Reading the interface between a minibinder and a YdhG-like protein

The target is a bacterial YdhG-like domain-containing protein: MAKVQKPTDIDAYISQFHSDVQAVLREVREAIHRAAPEAEETISYQMPAFRQHGILFYFAAWKGHIGLYPPISGDKAIEKAIARYAGPKGNLQFPLDEPMPLDLIERIVRLRVKQDAEKASAKWNKKAEHSRKPRTSRSSRNPFGIARTGG

The starting design is a 63-residue helical minibinder: NSEEEEEEKRIAAEIVESLLDYMEKENVFSERAKQIIELKLERRVPGWKKLKERLERVLRRFQ

Computed backbone of the complex, before any changes:
């Protein structure tokens, strides 16, 4: 088997597959874009990925399935819905010989967007508290810096 | 940034584990998976030495 080419974008990645697998990959890509319209596409460690504040997830096609990484947690209904697709370590495997569950994939993506934003917000709050500097947001206080001008 | 790069490396190591699990559990060889794993191991993702030993064991099953 020929050596895997090193694609520079998701279009190049998809082009390596047979046309029926390409169609499935495009459906998944479109579902991701619908659920995460602000996400940026990237290739990381030779796999397609989507990023906002950080990596949302990776996805890739293998011989029998579309894989989605890393494992999904943090929402009880989604965890129940994805259980049948979970591999041994919890990474998801969507069989290519079954209809692709695009609505479920969209739900997964929306959860990851929320978690990514929450993680980024928590890092910002922790960093601000750790620095112990007074805020230099003088303008939000300063426009009203005239004390007691009319109560 | 450096923190984001470390997170990406951790996920890459999890992907290697998942692909090794897949080939092992389903008894399926995938040349594409092997090549991707090798590339990630060359980048020295967390635990790469143990994962490399595991890859070698998995590949022996398909000799």
């Amino acid at each position: 088997m020929a050596k895997v080419q090193k694609p520079t974008d998701i279009d190049a990645y998809i082009s390596q597959f047979h046309s029926d697998v390409q169609a499935v990959l495009r459906e998944v890509r479109e579902a991701i874009h619908r659920a995460a319209p602000e996400a940026e596409e990237t290739i990381s460690y030779q796999m397609p990925a989507f990023r906002q504040h950080g990596i949302l997830f990776y996805f890739a096609a293998w011989k029998g399935h579309i894989g989605l990484y890393p494992p999904i947690s943090g929402d009880k209904a989604i965890e129940k819905a994805i259980a049948r697709y979970a591999g041994p370590k919890g990474n998801l495997q969507f069989p290519l010989d079954e209809p692709m569950p695009l609505d479920l994939i969209e739900r997964i993506v929306r959860l990851r967007v929320k978690q990514d934003a929450e993680k980024a917000s928590a890092k910002w709050n922790k960093k601000a508290e750790h620095s112990r500097k007074p805020r230099t947001s003088r303008s939000s206080r300063n426009p009203f810096g005239i004390a007691r001008t009319g109560g | 940034n450096s923190e984001e790069e470390e997170e990406e490396k951790r996920i890459a190591a999890e992907i290697v584990e998942s692909l090794l699990d897949y080939m092992e559990k389903e008894n399926v060889f995938s040349e594409r998976a092997k090549q991707i794993i090798e590339l990630k191991l060359e980048r020295r993702v967390p635990g790469w030495k143990k994962l490399k030993e595991r890859l070698e064991r998995v590949l022996r099953r398909f000799q």

The site combines strands and loops of the target, with Tyr45, Met47, Tyr58, Trp62 and Tyr69 offering a largely aromatic surface and Arg51 and Lys89 supplying positive charge. The binder lays two helices across it. From the first, Ile11, Ala12, Ile15, Leu19 and Tyr22 meet the nonpolar surface, while Glu7, Glu8 and Asp21 form salt bridges. From the second, Arg32, Ala33 and Ile36 gather around the target's Trp62, and Lys40 and Arg43 reach its Tyr45. All the structures and binding effects described here come from computation, and none has been measured at the bench.

The first mutant is E17Q, and predicted affinity decreases sharply. Glu17, in the binder's first helix, only grazes the target's Lys89 in the starting design, and with glutamine there the binder cannot be placed reliably. The mutation keeps the side chain's size but removes its charge, so attraction to the lysine may be at stake. So faint a contact does not really account for so large an effect, though. The starting design remains the current lead.

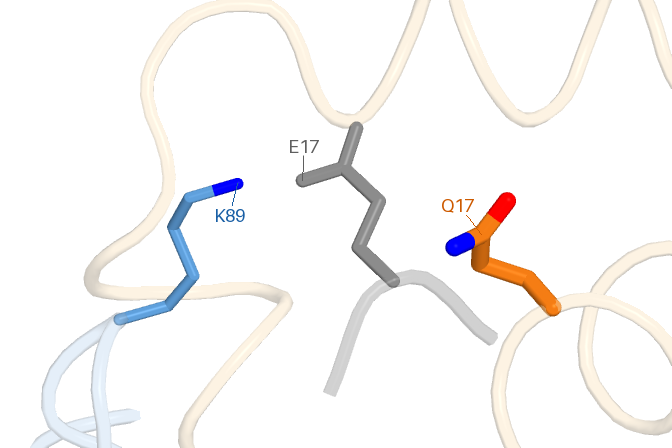
E17Q laid onto the earlier design's pose near the target's Lys89, with the old side chain in gray, the new one in orange and target residues in blue. The close-ups each come from a single predicted structure, whose polar contacts are dashed; a bond that most other predictions lack is treated as absent in the text.

D21S, one turn further along, leaves predicted affinity essentially unchanged. The binder's Asp21 forms a salt bridge with the target's Lys89; serine gives that up and rests against Pro88 of the target instead. Meanwhile the binder's Glu17 settles against Lys89. This particular bridge seems dispensable, perhaps because another acid is close by. With no gain, the mutation is not kept.

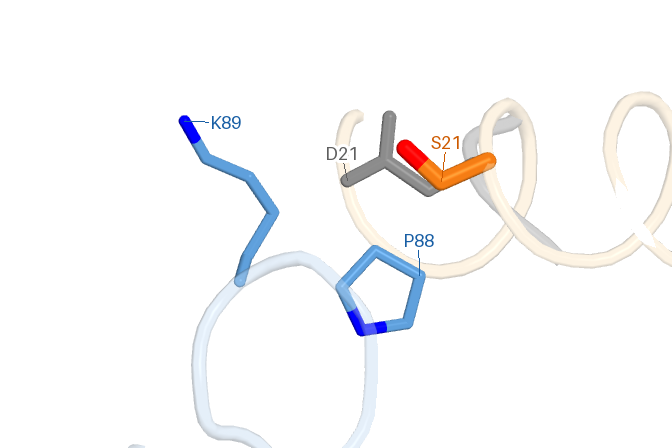
D21S beside the target's Pro88 and Lys89.

S18E is expected to hurt binding badly. Ser18 of the first helix sits against the target's Asn91 and hydrogen bonds to it, and the glutamate mutant has no dependable bound arrangement. A plausible reading is that a spot suited to a small hydroxyl cannot take a longer, charged side chain.

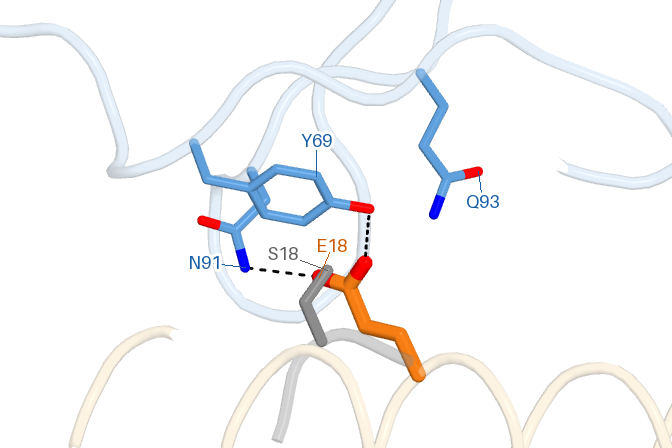
S18E with the target's Tyr69, Asn91 and Gln93.

With Y22H, predicted affinity falls steeply. The binder's Tyr22 lies against both Trp62 and His65 of the target, whereas the smaller, more polar histidine keeps only His65. Elsewhere on the binder, Arg32 loses its hydrogen bond to Gln16, Ile36 comes away from Met47, and the salt bridge to Lys89 passes from Asp21 to Glu17. I infer that a ring large enough to reach the tryptophan helps seat both helices.

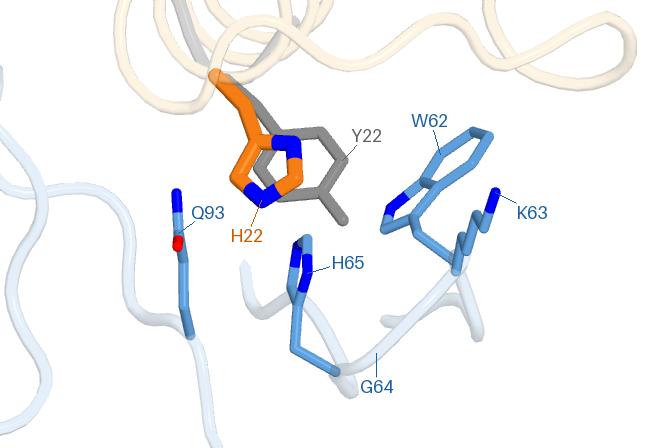
Y22H among the target's Trp62, Lys63, Gly64, His65 and Gln93.

Next comes L19E, for which predicted affinity decreases. Leu19 of the first helix makes a nonpolar contact with the target's Trp62. Glutamate still touches that ring and adds hydrogen bonds to the target's Trp62, His65 and Tyr69. Around it, the binder's Ile15 gains contact with Trp62 and Ser30 with Lys63, and Glu17 takes over Lys89 from Asp21, but Arg32 leaves Trp62 and Glu8 loses its bridge to Arg51. The new hydrogen bonds look attractive, yet they probably do not repay the cost of stripping water from a carboxylate among aromatic rings.

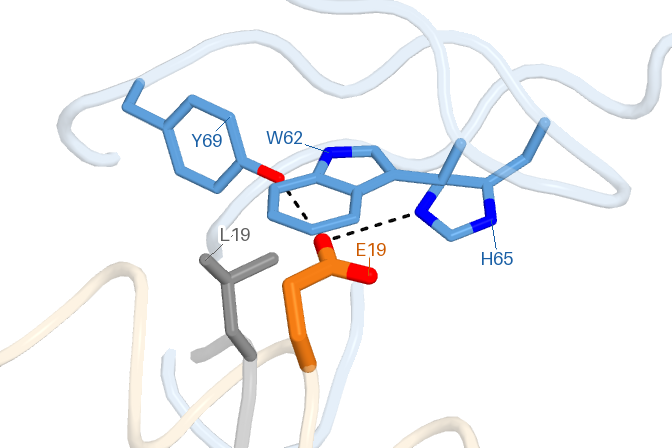
L19E with the target's Trp62, His65 and Tyr69.

F29S brings a large decrease in predicted affinity. Phe29, in the loop between the binder's first two helices, has only a glancing contact with the target's Lys63, and the serine mutant yields no trustworthy complex. The interface contacts do not explain this. The phenyl ring may support the binder's own fold, holding the two helices in register, but that is conjecture.

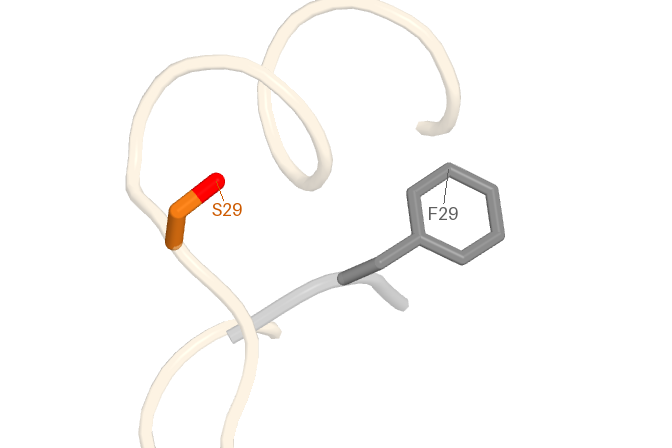
F29S laid onto the earlier design's pose, with no target residue close enough to be drawn.

The charge reversal E8R is expected to hurt. Glu8, early in the first helix, pairs with the target's Arg51 and leans on its Ile55. Arginine does neither, merely brushing Ser44, Tyr45 and Tyr58 of the target. Replacing an attraction to Arg51 with a like charge is the likely cause.

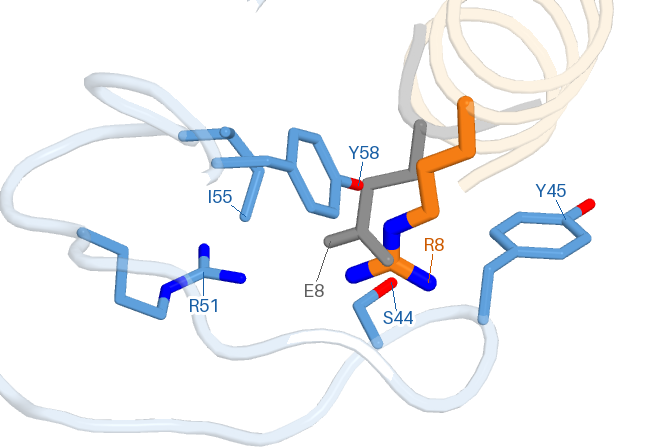
E8R near the target's Ser44, Tyr45, Arg51, Ile55 and Tyr58.

Predicted affinity also decreases with R32T. Arg32, near the start of the binder's second helix, stretches along the target's Val4, Phe17 and Trp62 and hydrogen bonds to Gln16. Threonine retains just a trace of contact with Trp62. The binder's Tyr22 picks up a hydrogen bond to the backbone of Lys63, and Glu17 again replaces Asp21 at Lys89, without making up the deficit. Arginine offers a long nonpolar stem and a flat polar tip, and a short, branched residue presumably lacks the reach to serve all these partners.

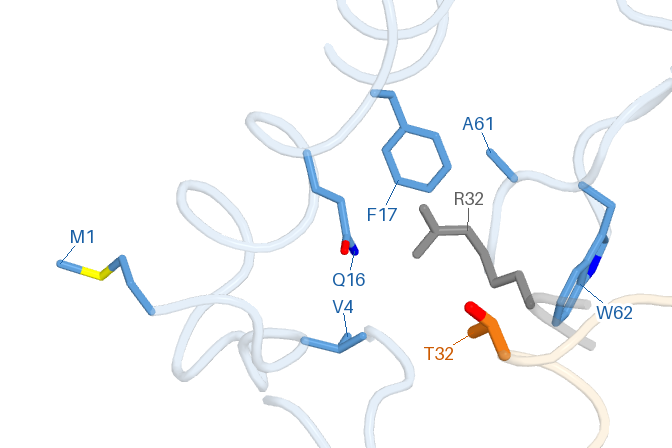
R32T with the target's Met1, Val4, Gln16, Phe17, Ala61 and Trp62.

L19G lowers predicted affinity severely. It removes the binder side chain that lies against the target's Trp62, and no bound position can be assigned with confidence. Glycine would leave a hollow in the interface and is also a poor helix former, so either effect could contribute.

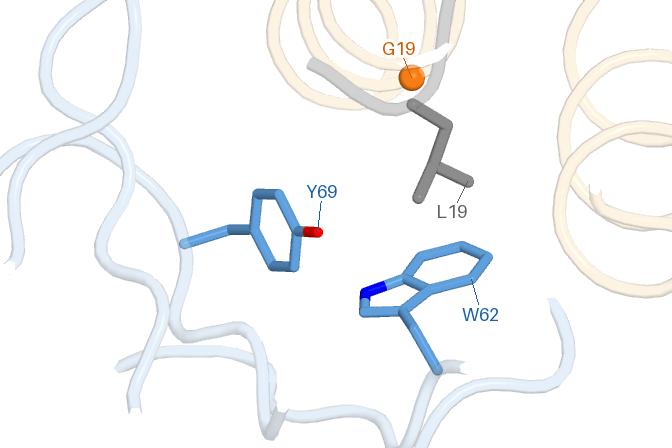
L19G beside the target's Trp62 and Tyr69.

For E8I, the decrease in predicted affinity is large. Isoleucine preserves the contact with the target's Ile55 but cannot pair with Arg51. Further off, the binder's Asp21 loses its bridge to Lys89, and its Arg54 no longer sits close to that like-charged lysine. Both mutations at position 8 remove the acid, which suggests that it is useful and that nonpolar contact cannot replace it. Why isoleucine fares worse than a reversed charge is not clear from the contacts.

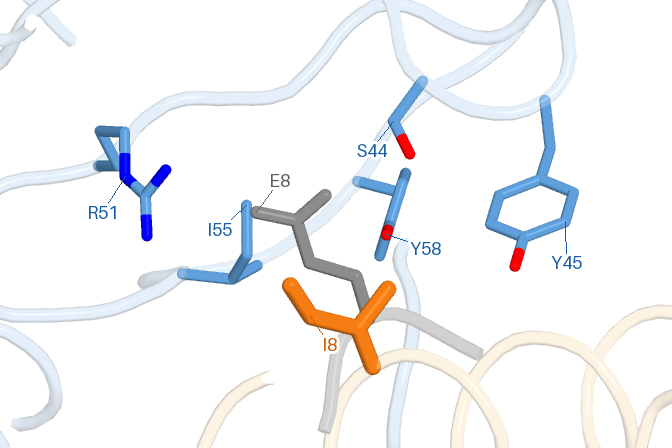
E8I near the target's Ser44, Tyr45, Arg51, Ile55 and Tyr58.

L19Y is expected to hurt a great deal. Tyrosine takes the place of the leucine against the target's Trp62, and the model no longer settles on a credible complex. The rigid ring may simply be too bulky. Taken with glutamate and glycine, this points to a position that needs a nonpolar side chain of about leucine's size.

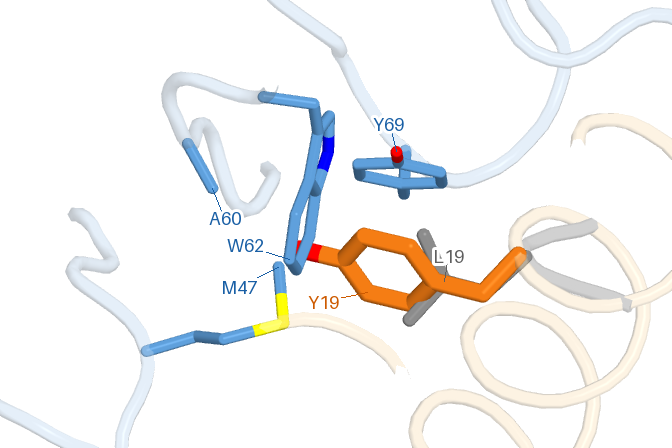
L19Y laid onto the earlier design's pose, with the target's Met47, Ala60, Trp62 and Tyr69.

With I36V, predicted affinity increases. Ile36, in the middle of the binder's second helix, contacts the target's Met47 and Trp62, and valine keeps both partners with one carbon fewer. The contacts therefore do not show where the gain comes from, although a slightly smaller nonpolar group may fit more comfortably. This mutant becomes the current lead, and I36V is carried forward.

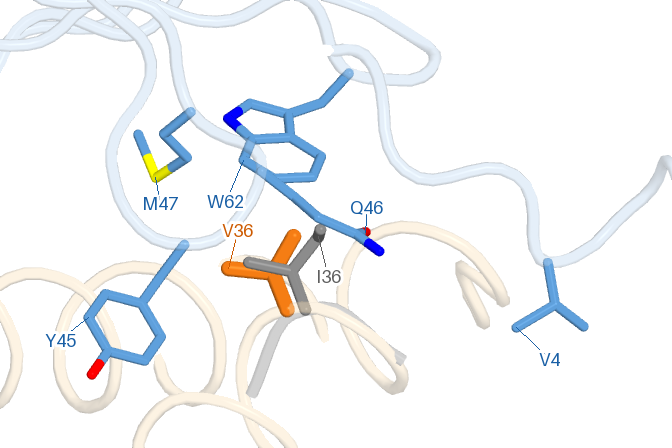
I36V with the target's Val4, Tyr45, Gln46, Met47 and Trp62.

Adding R43F decreases predicted affinity. In the current lead, Arg43 at the end of the second helix both lies against the target's Tyr45 and hydrogen bonds to it. Phenylalanine keeps the contact but cannot make the bond, and the binder's Lys40 also comes to rest on the tyrosine. The polar tip of arginine seems worth more here than a pairing of rings.

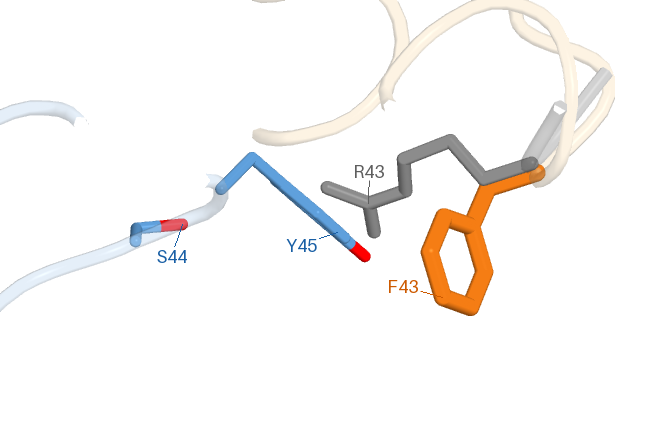
R43F beside the target's Ser44 and Tyr45.

R32H is expected to weaken binding relative to the current lead. Histidine holds on to the target's Phe17 and Trp62 but lacks arginine's hydrogen bond to Gln16, and the binder's Val36 slips off Met47. As with threonine, a shorter side chain forfeits Gln16, so covering the aromatic rings is apparently only part of what arginine contributes.

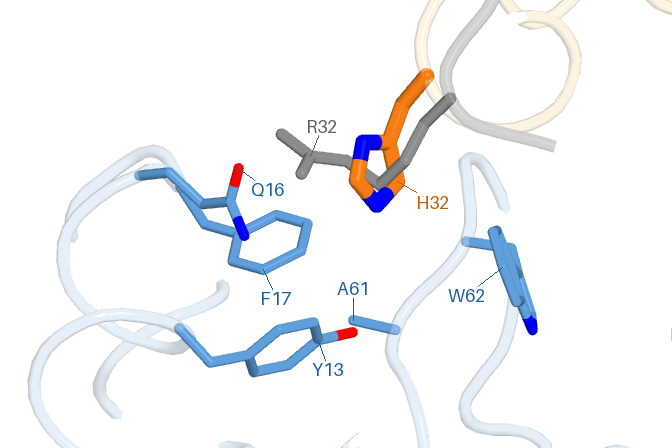
R32H with the target's Tyr13, Gln16, Phe17, Ala61 and Trp62.

S30D raises predicted affinity. Ser30, in the loop just before the binder's second helix, makes only marginal contact with the target's Trp62 and Lys63. Aspartate sits firmly against both and hydrogen bonds to the backbone of Lys63, turning a loose approach into a defined attachment. Its charge may also suit the nearby lysine, and aspartate often stabilizes the start of a helix. The current lead now carries I36V+S30D.

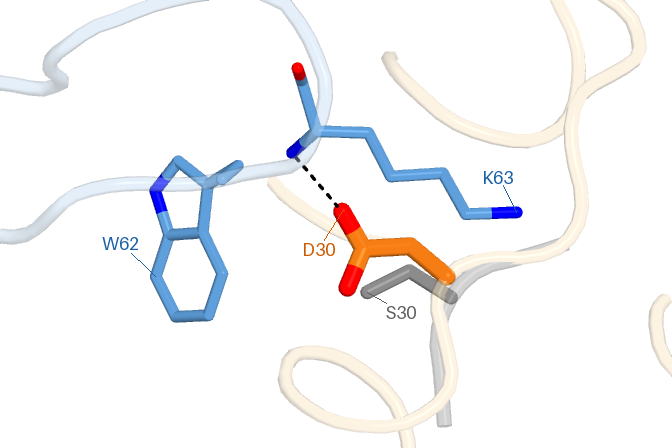
S30D against the target's Trp62 and Lys63.

W48Y makes no appreciable difference to predicted affinity. Position 48 is in the binder's third helix, and neither tryptophan nor tyrosine has a lasting contact with the target. The binder's Leu39 gains a contact with Tyr45, to no evident benefit. A conservative swap away from the interface appears tolerated, and the current lead keeps its tryptophan.

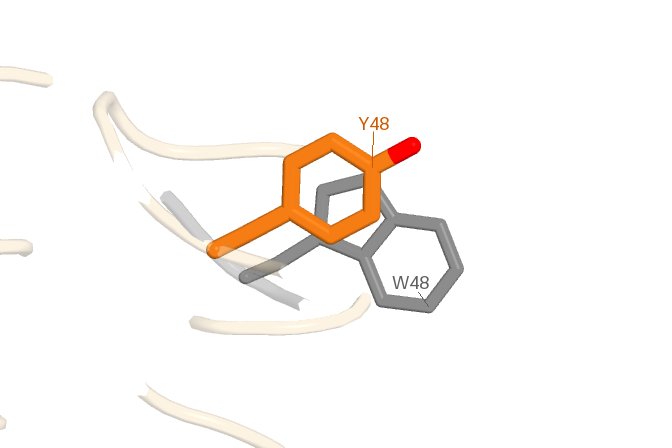
W48Y, with no target residue near enough to be drawn.

K40A is expected to help. Lys40 of the second helix hydrogen bonds to the backbone of the target's Tyr45 and lies against that residue. Alanine loses the bond but keeps the contact, and the binder's Leu39 and Val45 now close in on the same tyrosine. Further away, the binder's Tyr22 gains a hydrogen bond to the backbone of Gly64, while Arg32 loses one to Gln16. My inference is that removing a long, flexible, charged side chain lets a snugger nonpolar pocket form around Tyr45. The mutation is kept.

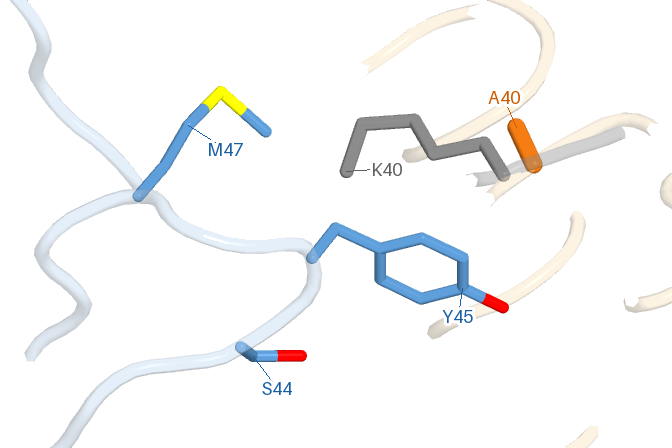
K40A with the target's Ser44, Tyr45 and Met47.

The best design of the run is thus S30D+I36V+K40A, with a confidently modelled interface and a predicted affinity far above that of the start. Its sequence is: NSEEEEEEKRIAAEIVESLLDYMEKENVFDERAKQVIELALERRVPGWKKLKERLERVLRRFQ

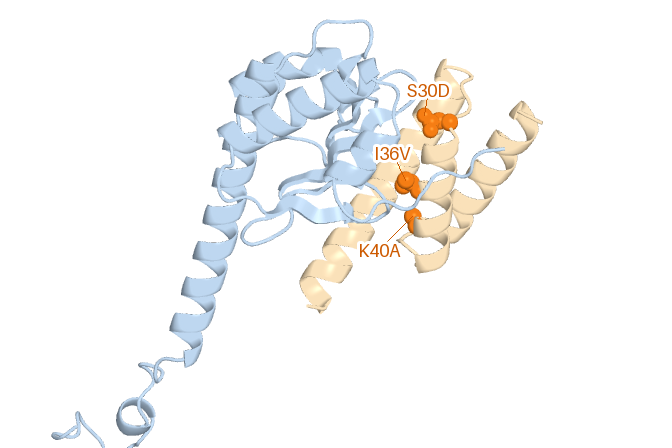
The whole final complex, with the target in pale blue, the binder in pale orange and the side chains that differ from the start as orange spheres.

The predictions favor a binder that encloses two of the target's aromatic residues, Trp62 and Tyr45. Around Trp62, they call for a medium aliphatic side chain at binder position 19, a large ring such as tyrosine at 22, aspartate at 30 to engage the Lys63 backbone, and valine rather than isoleucine at 36. Arginine is preferred at 32, where in the final design it spans Val4, Phe17 and Trp62 and bonds to the backbone of Gln16. Around Tyr45, they favor alanine at 40 and arginine at 43, accompanied by Ala12, Leu39 and Val45. The binder's Ile11 and Ile15 cover the target's Tyr58, Pro70, Met47 and Tyr69, though neither was varied.

At the edges, the predictions favor keeping the binder's small Ser18 against Asn91 and its acids at 8 and 17. In the final design Glu17 pairs with Lys89, while Glu8 rests on Ile55 and leaves Arg51 to Glu4, so the exact pairings can shift. Positions 21 and 48 tolerate the substitutions tried. The things to avoid are charge, extra bulk or a gap at 19, a smaller ring at 22, shorter side chains at 32, a purely nonpolar ring at 43, and trimming Phe29 simply because it has so little contact with the target.